User: How can a nanobody grip a surface where acidic side chains, which are costly to strip of water, lie beside nonpolar ones? The target is a heavy-metal-associated domain-containing protein from Gemmatimonadota.

Target sequence: MENLTMNISGMTCGHCVSAVAQALKQLEGVQVEQVQVGTATVAYDPSRASPDQIAQAVESAGYEVRPVQLGRAPQSGAER

Starting nanobody: QVQLVESGGGLVRTGGSLRLSCAASGSDIRSFNKKWYRQAPGLQREWIATIFSNGRVKYASSVEGRFTGSRENEETVYLYLNNLEPEDTAVYYCEVSLVFSGVSYWGQGTQVTVSS

A model of the two together, with the target as the first chain:
């Protein structure tokens, strides 16, 4: 299992946290570790799921996913 | 093979309407959110709308109220351009980003020309 942390735009409340968690729980090979406003962390089996597929599940719930980049903050003004 | 194809552009008079479509092929991008951009001659490419896979649409303030996005199915989205003005003349592009792979896919664009 590998870990994935996502920055998530468009989450404004606790219902958004539940919606993201539900979308992620539907994925095979993915275990939800933490979902909070603005971020989500999962453990996943790379043979069964990919980071972009996991991001797509979050985006299908109506939110936008951004990766966390080493040595560089995510661009806060690029919400679209 | 991953491909985005825009269509529906053309020449229309001020006040006219057009429907643009973007068809995505390739299993990697088919169901992803699709973004519309446009680029007028001499200007930078401008984001105009995001059509989310759940059917939500977010618009730039410059087009809100005149343009309407919709999702036909996983692979095809539309952008309805209403009350067109000469300033809307541009090449309209569809885009999908794979956030973790760091790849963006762009169509070749469809020309919209609004005459006075």
């Amino acid at each position: 299992m590998e870990n994935l942390t996502m920055n998530i735009s468009g989450m404004t409340c606790g219902h958004c946290v539940s919606a993201v968690a539900q979308a992620l729980k539907q994925l095979e090979g993915v275990q939800v570790e933490q979902v909070q406003v603005g971020t989500a962390t999962v453990a996943y089996d790379p043979s069964r799921a990919s980071p972009d597929q996991i991001a797509q599940a979050v985006e299908s719930a109506g939110y936008e996913v951004r990766p966390v980049q080493l040595g560089r903050a995510p661009q806060s003004g690029a919400e679209r | 093979q991953v491909q985005l194809v825009e269509s529906g552009g053309g020449l229309v008079r001020t006040g006219g309407s057009l429907r643009l479509s973007c068809a995505a092929s390739g299993s990697d991008i088919r169901s992803f959110n699709k973004k519309w951009y446009r680029q007028a001659p001499g200007l930078q490419r401008e984001w105009i709308a995001t059509i989310f896979s759940n059917g939500r649409v977010k618009y730039a303030s410059s087009v809100e109220g005149r343009f309407t996005g919709s999702r036909e199915n996983e692979e095809t989205v539309y952008l309805y351009l209403n009350n067109l003005e000469p300033e809307d003349t541009a090449v309209y592009y569809c885009e999908v980003s794979l956030v973790f792979s760091g790849v963006s896919y762009w169509g070749q664009g469809t020309q919209v020309t609004v005459s006075s």

Advisor: Buried carboxylates need polar partners, and nonpolar patches need a matching shape. The structures and binding outcomes here are all computed, not measured. Numbering runs sequentially along each chain, without an antibody scheme. Mutations are always in the binder, and each variant is compared with the parent, the best design so far.

User: How do F32K and S101Y affect the favourability of binding?

Advisor: It is predicted to fall. In the parent, CDR1's F32 rests on target D52 and Q56, while CDR3's S101 hydrogen-bonds to target D52 through both backbone and side chain. Tyrosine may be too large to replace that small donor, but the variant has no reliable pose to show which mutation matters.

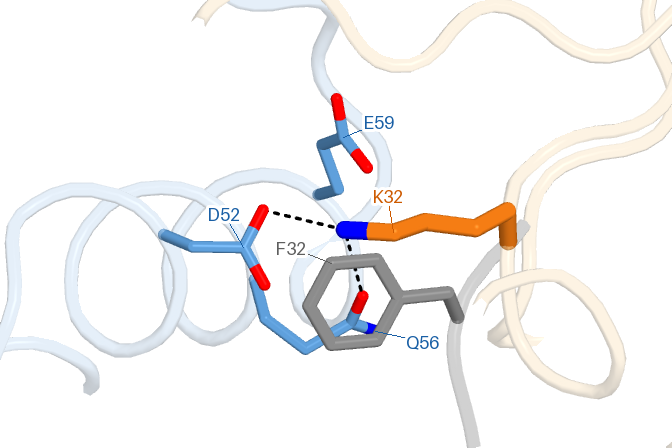
F32K near target D52, Q56 and E59, with the old side chain gray, the new one orange and target residues blue. Only one of the repeated predictions is pictured each time, with dashes for its possible hydrogen bonds; the description keeps to bonds found in a majority of the models.

User: Would F32R, F52T, S53A and V99P hurt the binder's grip?

Advisor: No, predicted binding improves, making this the parent. R32 keeps the contact with target Q56 and adds a salt bridge to E59 and a hydrogen bond to D52's backbone, which plausibly suits this acidic helix. In CDR2, T52 sits closer against target G62, and A53 trades hydrogen bonds with target S60 for packing on E59. P99 gives up a backbone bond to target D52 and moves from R66 and P67 to V65. No mutation can be credited alone.

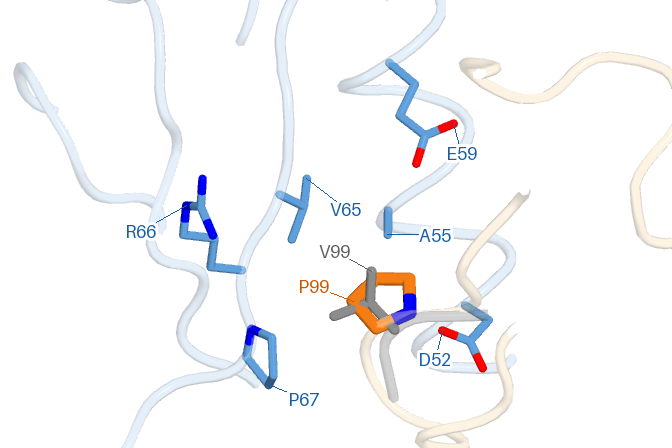
V99P among target D52, A55, E59, V65, R66 and P67.

User: Do S31R, K35Y, L98V and F100G improve complementarity?

Advisor: No, modelled binding is far worse, with no dependable pose. Binder S31 and L98 only graze the target, but K35 forms a salt bridge with its E64, and F100 nestles among its L4, M6, P51, D52, A55, V65 and P67. Losing both the charge pair and the ring is the likely cause.

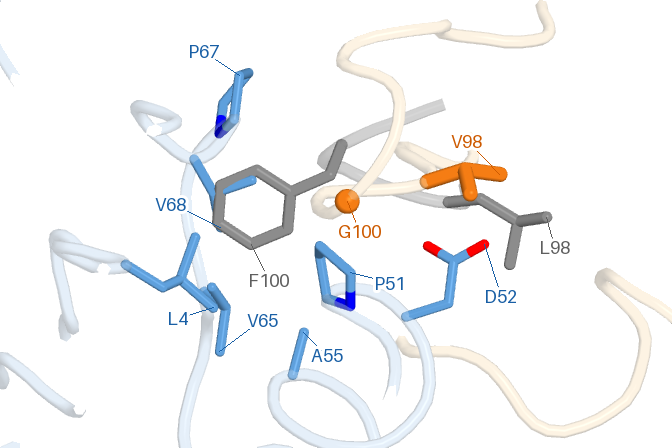
F100G and L98V near target L4, P51, D52, A55, V65, P67 and V68.

User: What do P99T and F100G do to binding?

Advisor: It weakens in the prediction, and the binder cannot be placed with confidence. Glycine cannot fill F100's largely nonpolar pocket, and replacing proline, which rests on target V65, probably loosens CDR3 further.

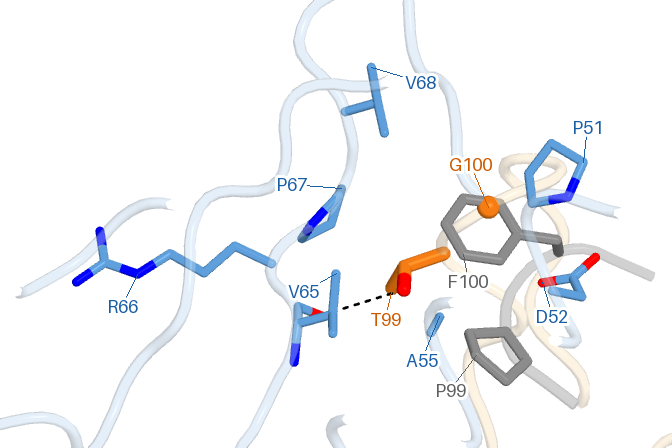
F100G and P99T near target P51, D52, A55 and V65 through V68.

User: Would T52F, K58R, L98R and V103E weaken the grip?

Advisor: Yes, in the model. F52 extends from target G62 onto Y63 and E64, and R98 leans on target D52 without a salt bridge. R58 and E103 find no steady partner. Binder A53 and R56 lose their packing on target E59 and G62, so the added contacts may come at the expense of existing ones.

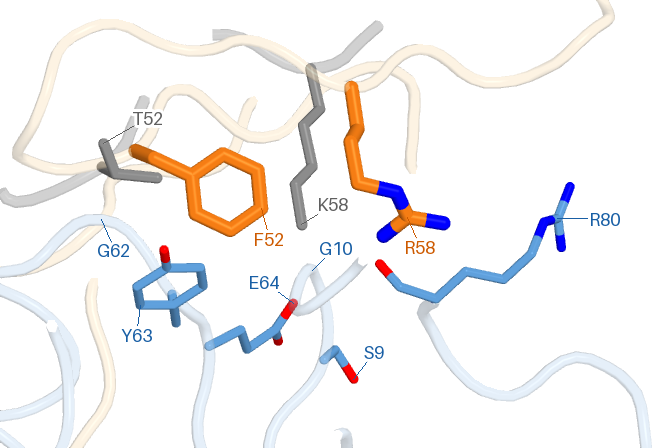
T52F and K58R with target S9, G10, G62, Y63, E64 and R80.

User: Do R32F and N33P give a better fit?

Advisor: No, computed binding worsens and the pose is uncertain. Phenylalanine cannot keep R32's salt bridge. Binder N33 hydrogen-bonds to target E59 through its backbone and to Y63's backbone through its side chain, whereas proline has no donor for either job.

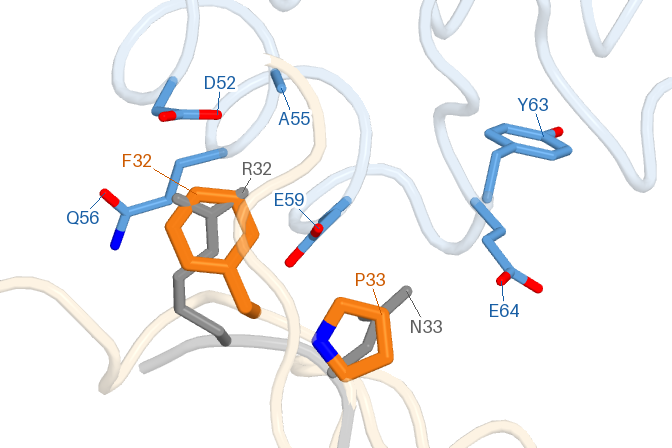
R32F and N33P, laid onto the parent's pose, near target D52, A55, Q56, E59, Y63 and E64.

User: How is binding affected by T52F and R56G?

Advisor: It is predicted to stay about the same, so the parent is kept. F52 covers target G62 and Y63, while G56 loses arginine's contact with G62. Binder N54 swaps its hydrogen bond to target A61 for packing on G62. These gains and losses may cancel.

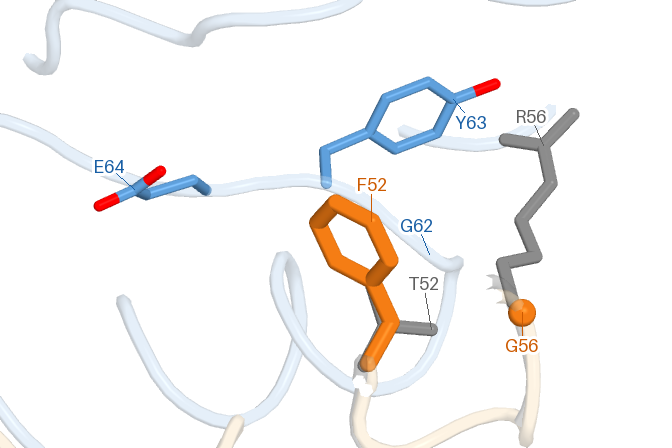
T52F and R56G near target G62, Y63 and E64, with the parent laid onto the new pose.

User: Would N33A, R56L, K58T and F100V loosen the binder's hold?

Advisor: Yes, predicted binding drops sharply, leaving no trustworthy pose. Alanine removes N33's side-chain hydrogen bond, and valine has much less reach than F100. These seem likelier causes than the CDR2 mutations, since binder K58 hardly meets the target and R56 was just replaced without net cost.

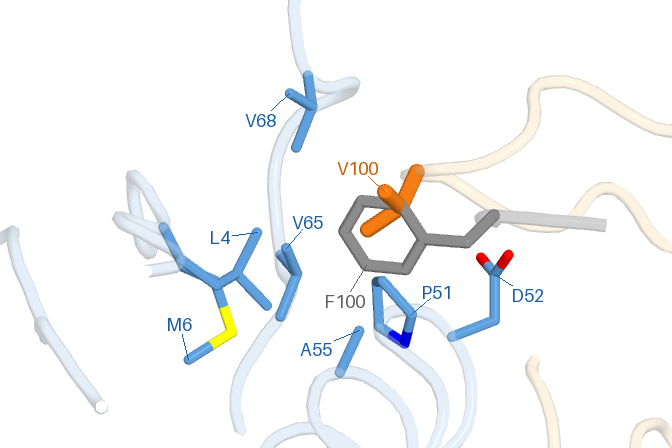
F100V among target L4, M6, P51, D52, A55, V65 and V68.

User: Do T52P and F100I improve the interface?

Advisor: No, modelled binding declines, and no pose is convincing. Proline could distort CDR2 where T52 meets target G62. Isoleucine is nonpolar but branched, and may not fill the space occupied by F100's flat ring.

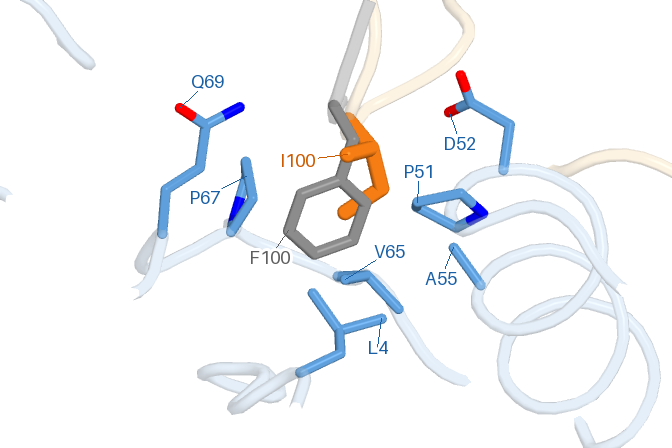
F100I with target L4, P51, D52, A55, V65, P67 and Q69.

User: How does binding respond to S31Q and F100D?

Advisor: The predicted loss is large, and the docking is unresolved. Binder S31 only brushes target Q56, so suspicion falls on D100, which would put a negative charge in a nonpolar pocket beside the target's own D52.

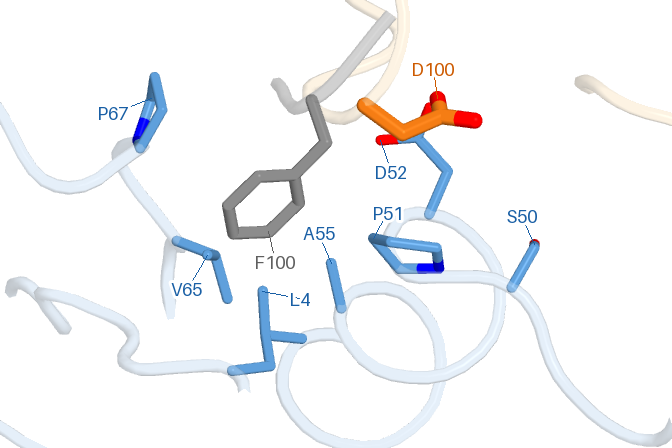
F100D, laid onto the parent's pose, near target L4, S50, P51, D52, A55, V65 and P67.

User: Would P99F alone hurt the grip?

Advisor: Yes, it is expected to weaken binding. F99 gains a backbone hydrogen bond to target D52 and lies on P67 instead of V65, while binder R32 loses its bond to D52's backbone. Proline's compact, rigid ring may be worth more here than a backbone donor.

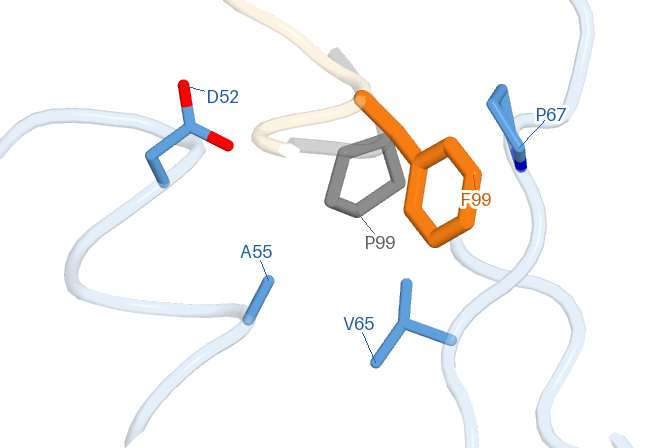
P99F near target D52, A55, V65 and P67.

User: Do A53I and F100I improve complementarity?

Advisor: No, computed binding worsens and the pose shifts. I53 touches target S60 as well as E59. I100 keeps part of the pocket but misses target M6, V65 and P67, suggesting incomplete filling. Binder S31 gains a hydrogen bond to target Q56, but N33 and N54 lose theirs to target E59 and A61.

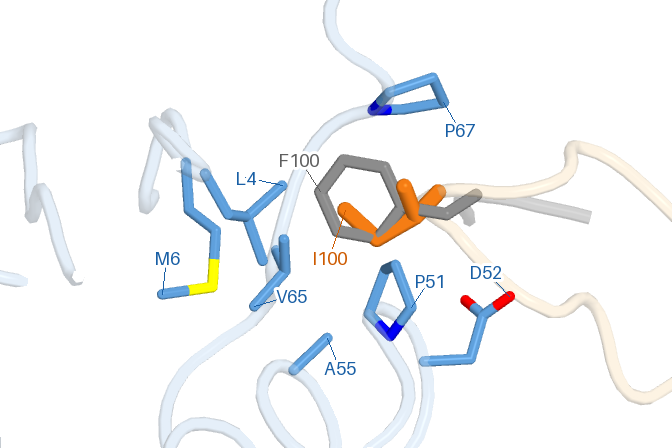
F100I among target L4, M6, P51, D52, A55, V65 and P67.

User: How do R32K, K35R, P99V and S101T affect binding?

Advisor: Predicted favourability goes down. R35 still pairs with target E64, T101 still bonds to target D52, and binder K58 adds a salt bridge to E64. K32 keeps its bridge to target E59 but loses arginine's contacts with D52 and Q56, while V99 leaves target V65 for P67 and a backbone bond to D52. Preserving charge pairs is apparently not enough.

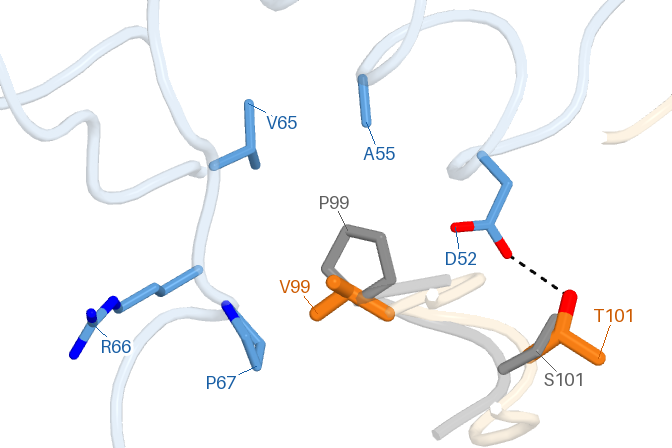
P99V and S101T near target D52, A55, V65, R66 and P67.

User: Would S31R and S97L harm the binder's hold?

Advisor: No, modelled binding strengthens, and this becomes the parent. R31, like serine, only skims target Q56. In CDR3, L97 packs on target P67, where serine had no steady contact. The pose shifts: binder P99 gains contact with target A55 and a backbone-to-backbone hydrogen bond with V68, and binder W106 meets target E79. Leucine looks the likelier contributor, though it is not tested alone.

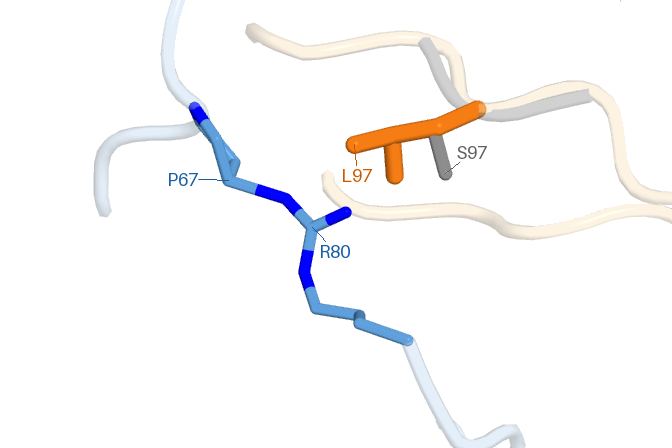
S97L with target P67 and R80, with the previous parent laid onto the new pose.

User: Do K35R, N54D, F100W and S101N make a better match?

Advisor: No, predicted binding is much poorer, without a credible pose. Tryptophan may overfill F100's pocket, D54 cannot donate N54's hydrogen bond to target A61's backbone, and N101 may misalign with target D52. R35 preserved the bridge to target E64 earlier, so it is less suspect.

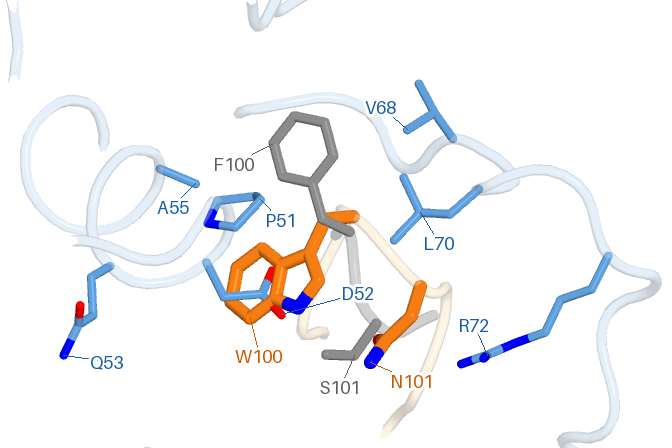
F100W and S101N, laid onto the parent's pose, near target P51, D52, Q53, A55, V68, L70 and R72.

User: What is the effect of K34R and G102L on binding?

Advisor: It is computed to improve, and both mutations carry forward. Neither residue at binder position 34 touches the target steadily. L102 covers target P67 and V68, which glycine left untouched, and this nonpolar packing probably outweighs binder W106's lost contact with target E79.

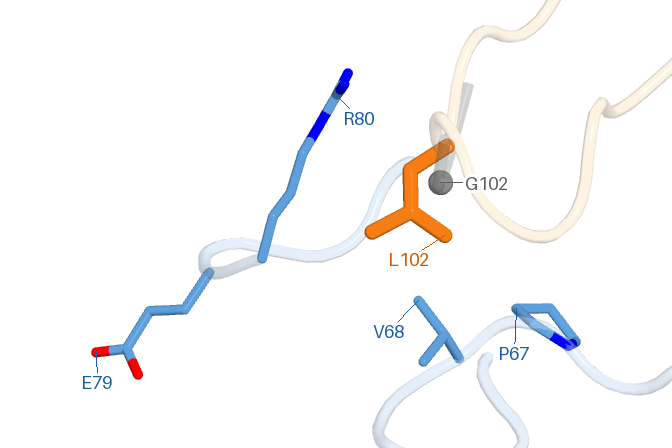
G102L with target P67, V68, E79 and R80.

User: Would N33F and P99I hurt the grip?

Advisor: Yes, severely in the prediction, and no pose can be trusted. Phenylalanine puts a bulky ring where N33 donates a hydrogen bond to target Y63's backbone. Isoleucine removes the proline ring that fits against target A55 and V65. Either could be responsible.

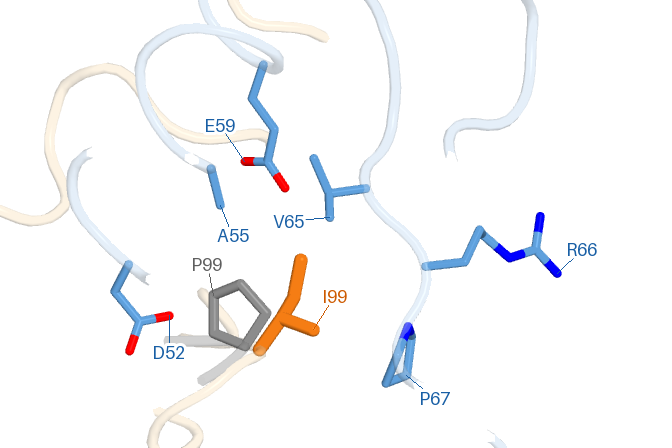
P99I near target D52, A55, E59, V65, R66 and P67.

User: Does E95F improve complementarity?

Advisor: Predicted binding improves, so this variant becomes the parent. Neither glutamate nor phenylalanine at the base of CDR3 contacts the target steadily, so the contacts do not explain the gain.

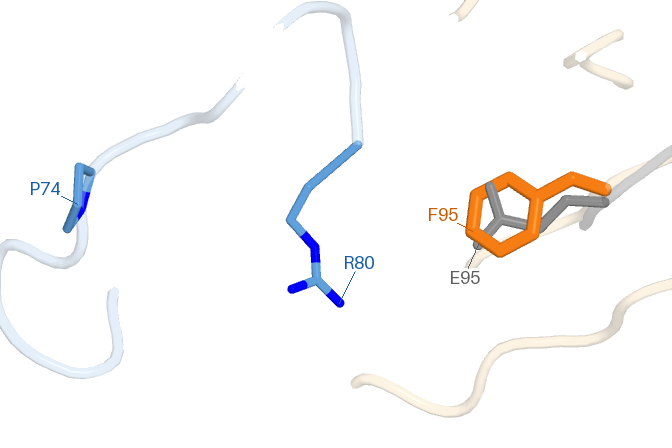
E95F with target P74 and R80.

User: Which design comes out best, then?

Advisor: That last variant, which is predicted to bind far better than the start and has a confidently modelled interface. It carries S31R, F32R, K34R, F52T, S53A, E95F, S97L, V99P and G102L.

Final nanobody: QVQLVESGGGLVRTGGSLRLSCAASGSDIRRRNRKWYRQAPGLQREWIATITANGRVKYASSVEGRFTGSRENEETVYLYLNNLEPEDTAVYYCFVLLPFSLVSYWGQGTQVTVSS

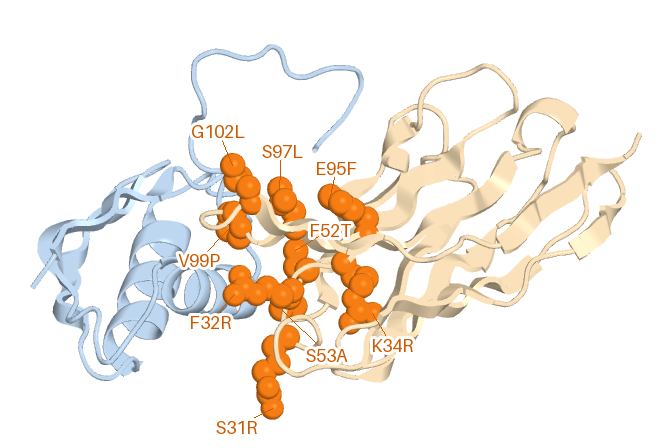
The final complex, with the target pale blue, the binder pale orange and side chains that differ from the start as orange spheres.

User: What does this target want from a binder?

Advisor: The predictions favor a nonpolar CDR3 centred on F100, whose ring sits among target L4, M6, P51, A55, V65 and V68. Beside it, they favor proline at 99 and leucines at 97 and 102, covering the target's V65 to L70 stretch.

The acidic residues call for well-placed donors and positive charges: binder R32 and N33 at target E59, K35 at target E64, and a small hydroxyl at 101 for target D52. CDR2 lies along target E59 to G62, where N54 supplies a hydrogen bond and positions 52 and 56 seem more tolerant. Phenylalanine at 95 is favored for reasons that remain unclear.

The predictions argue against making F100 smaller, larger or charged, and against replacing P99 or N33. Every such variant fares worse, although only P99F isolates a single mutation.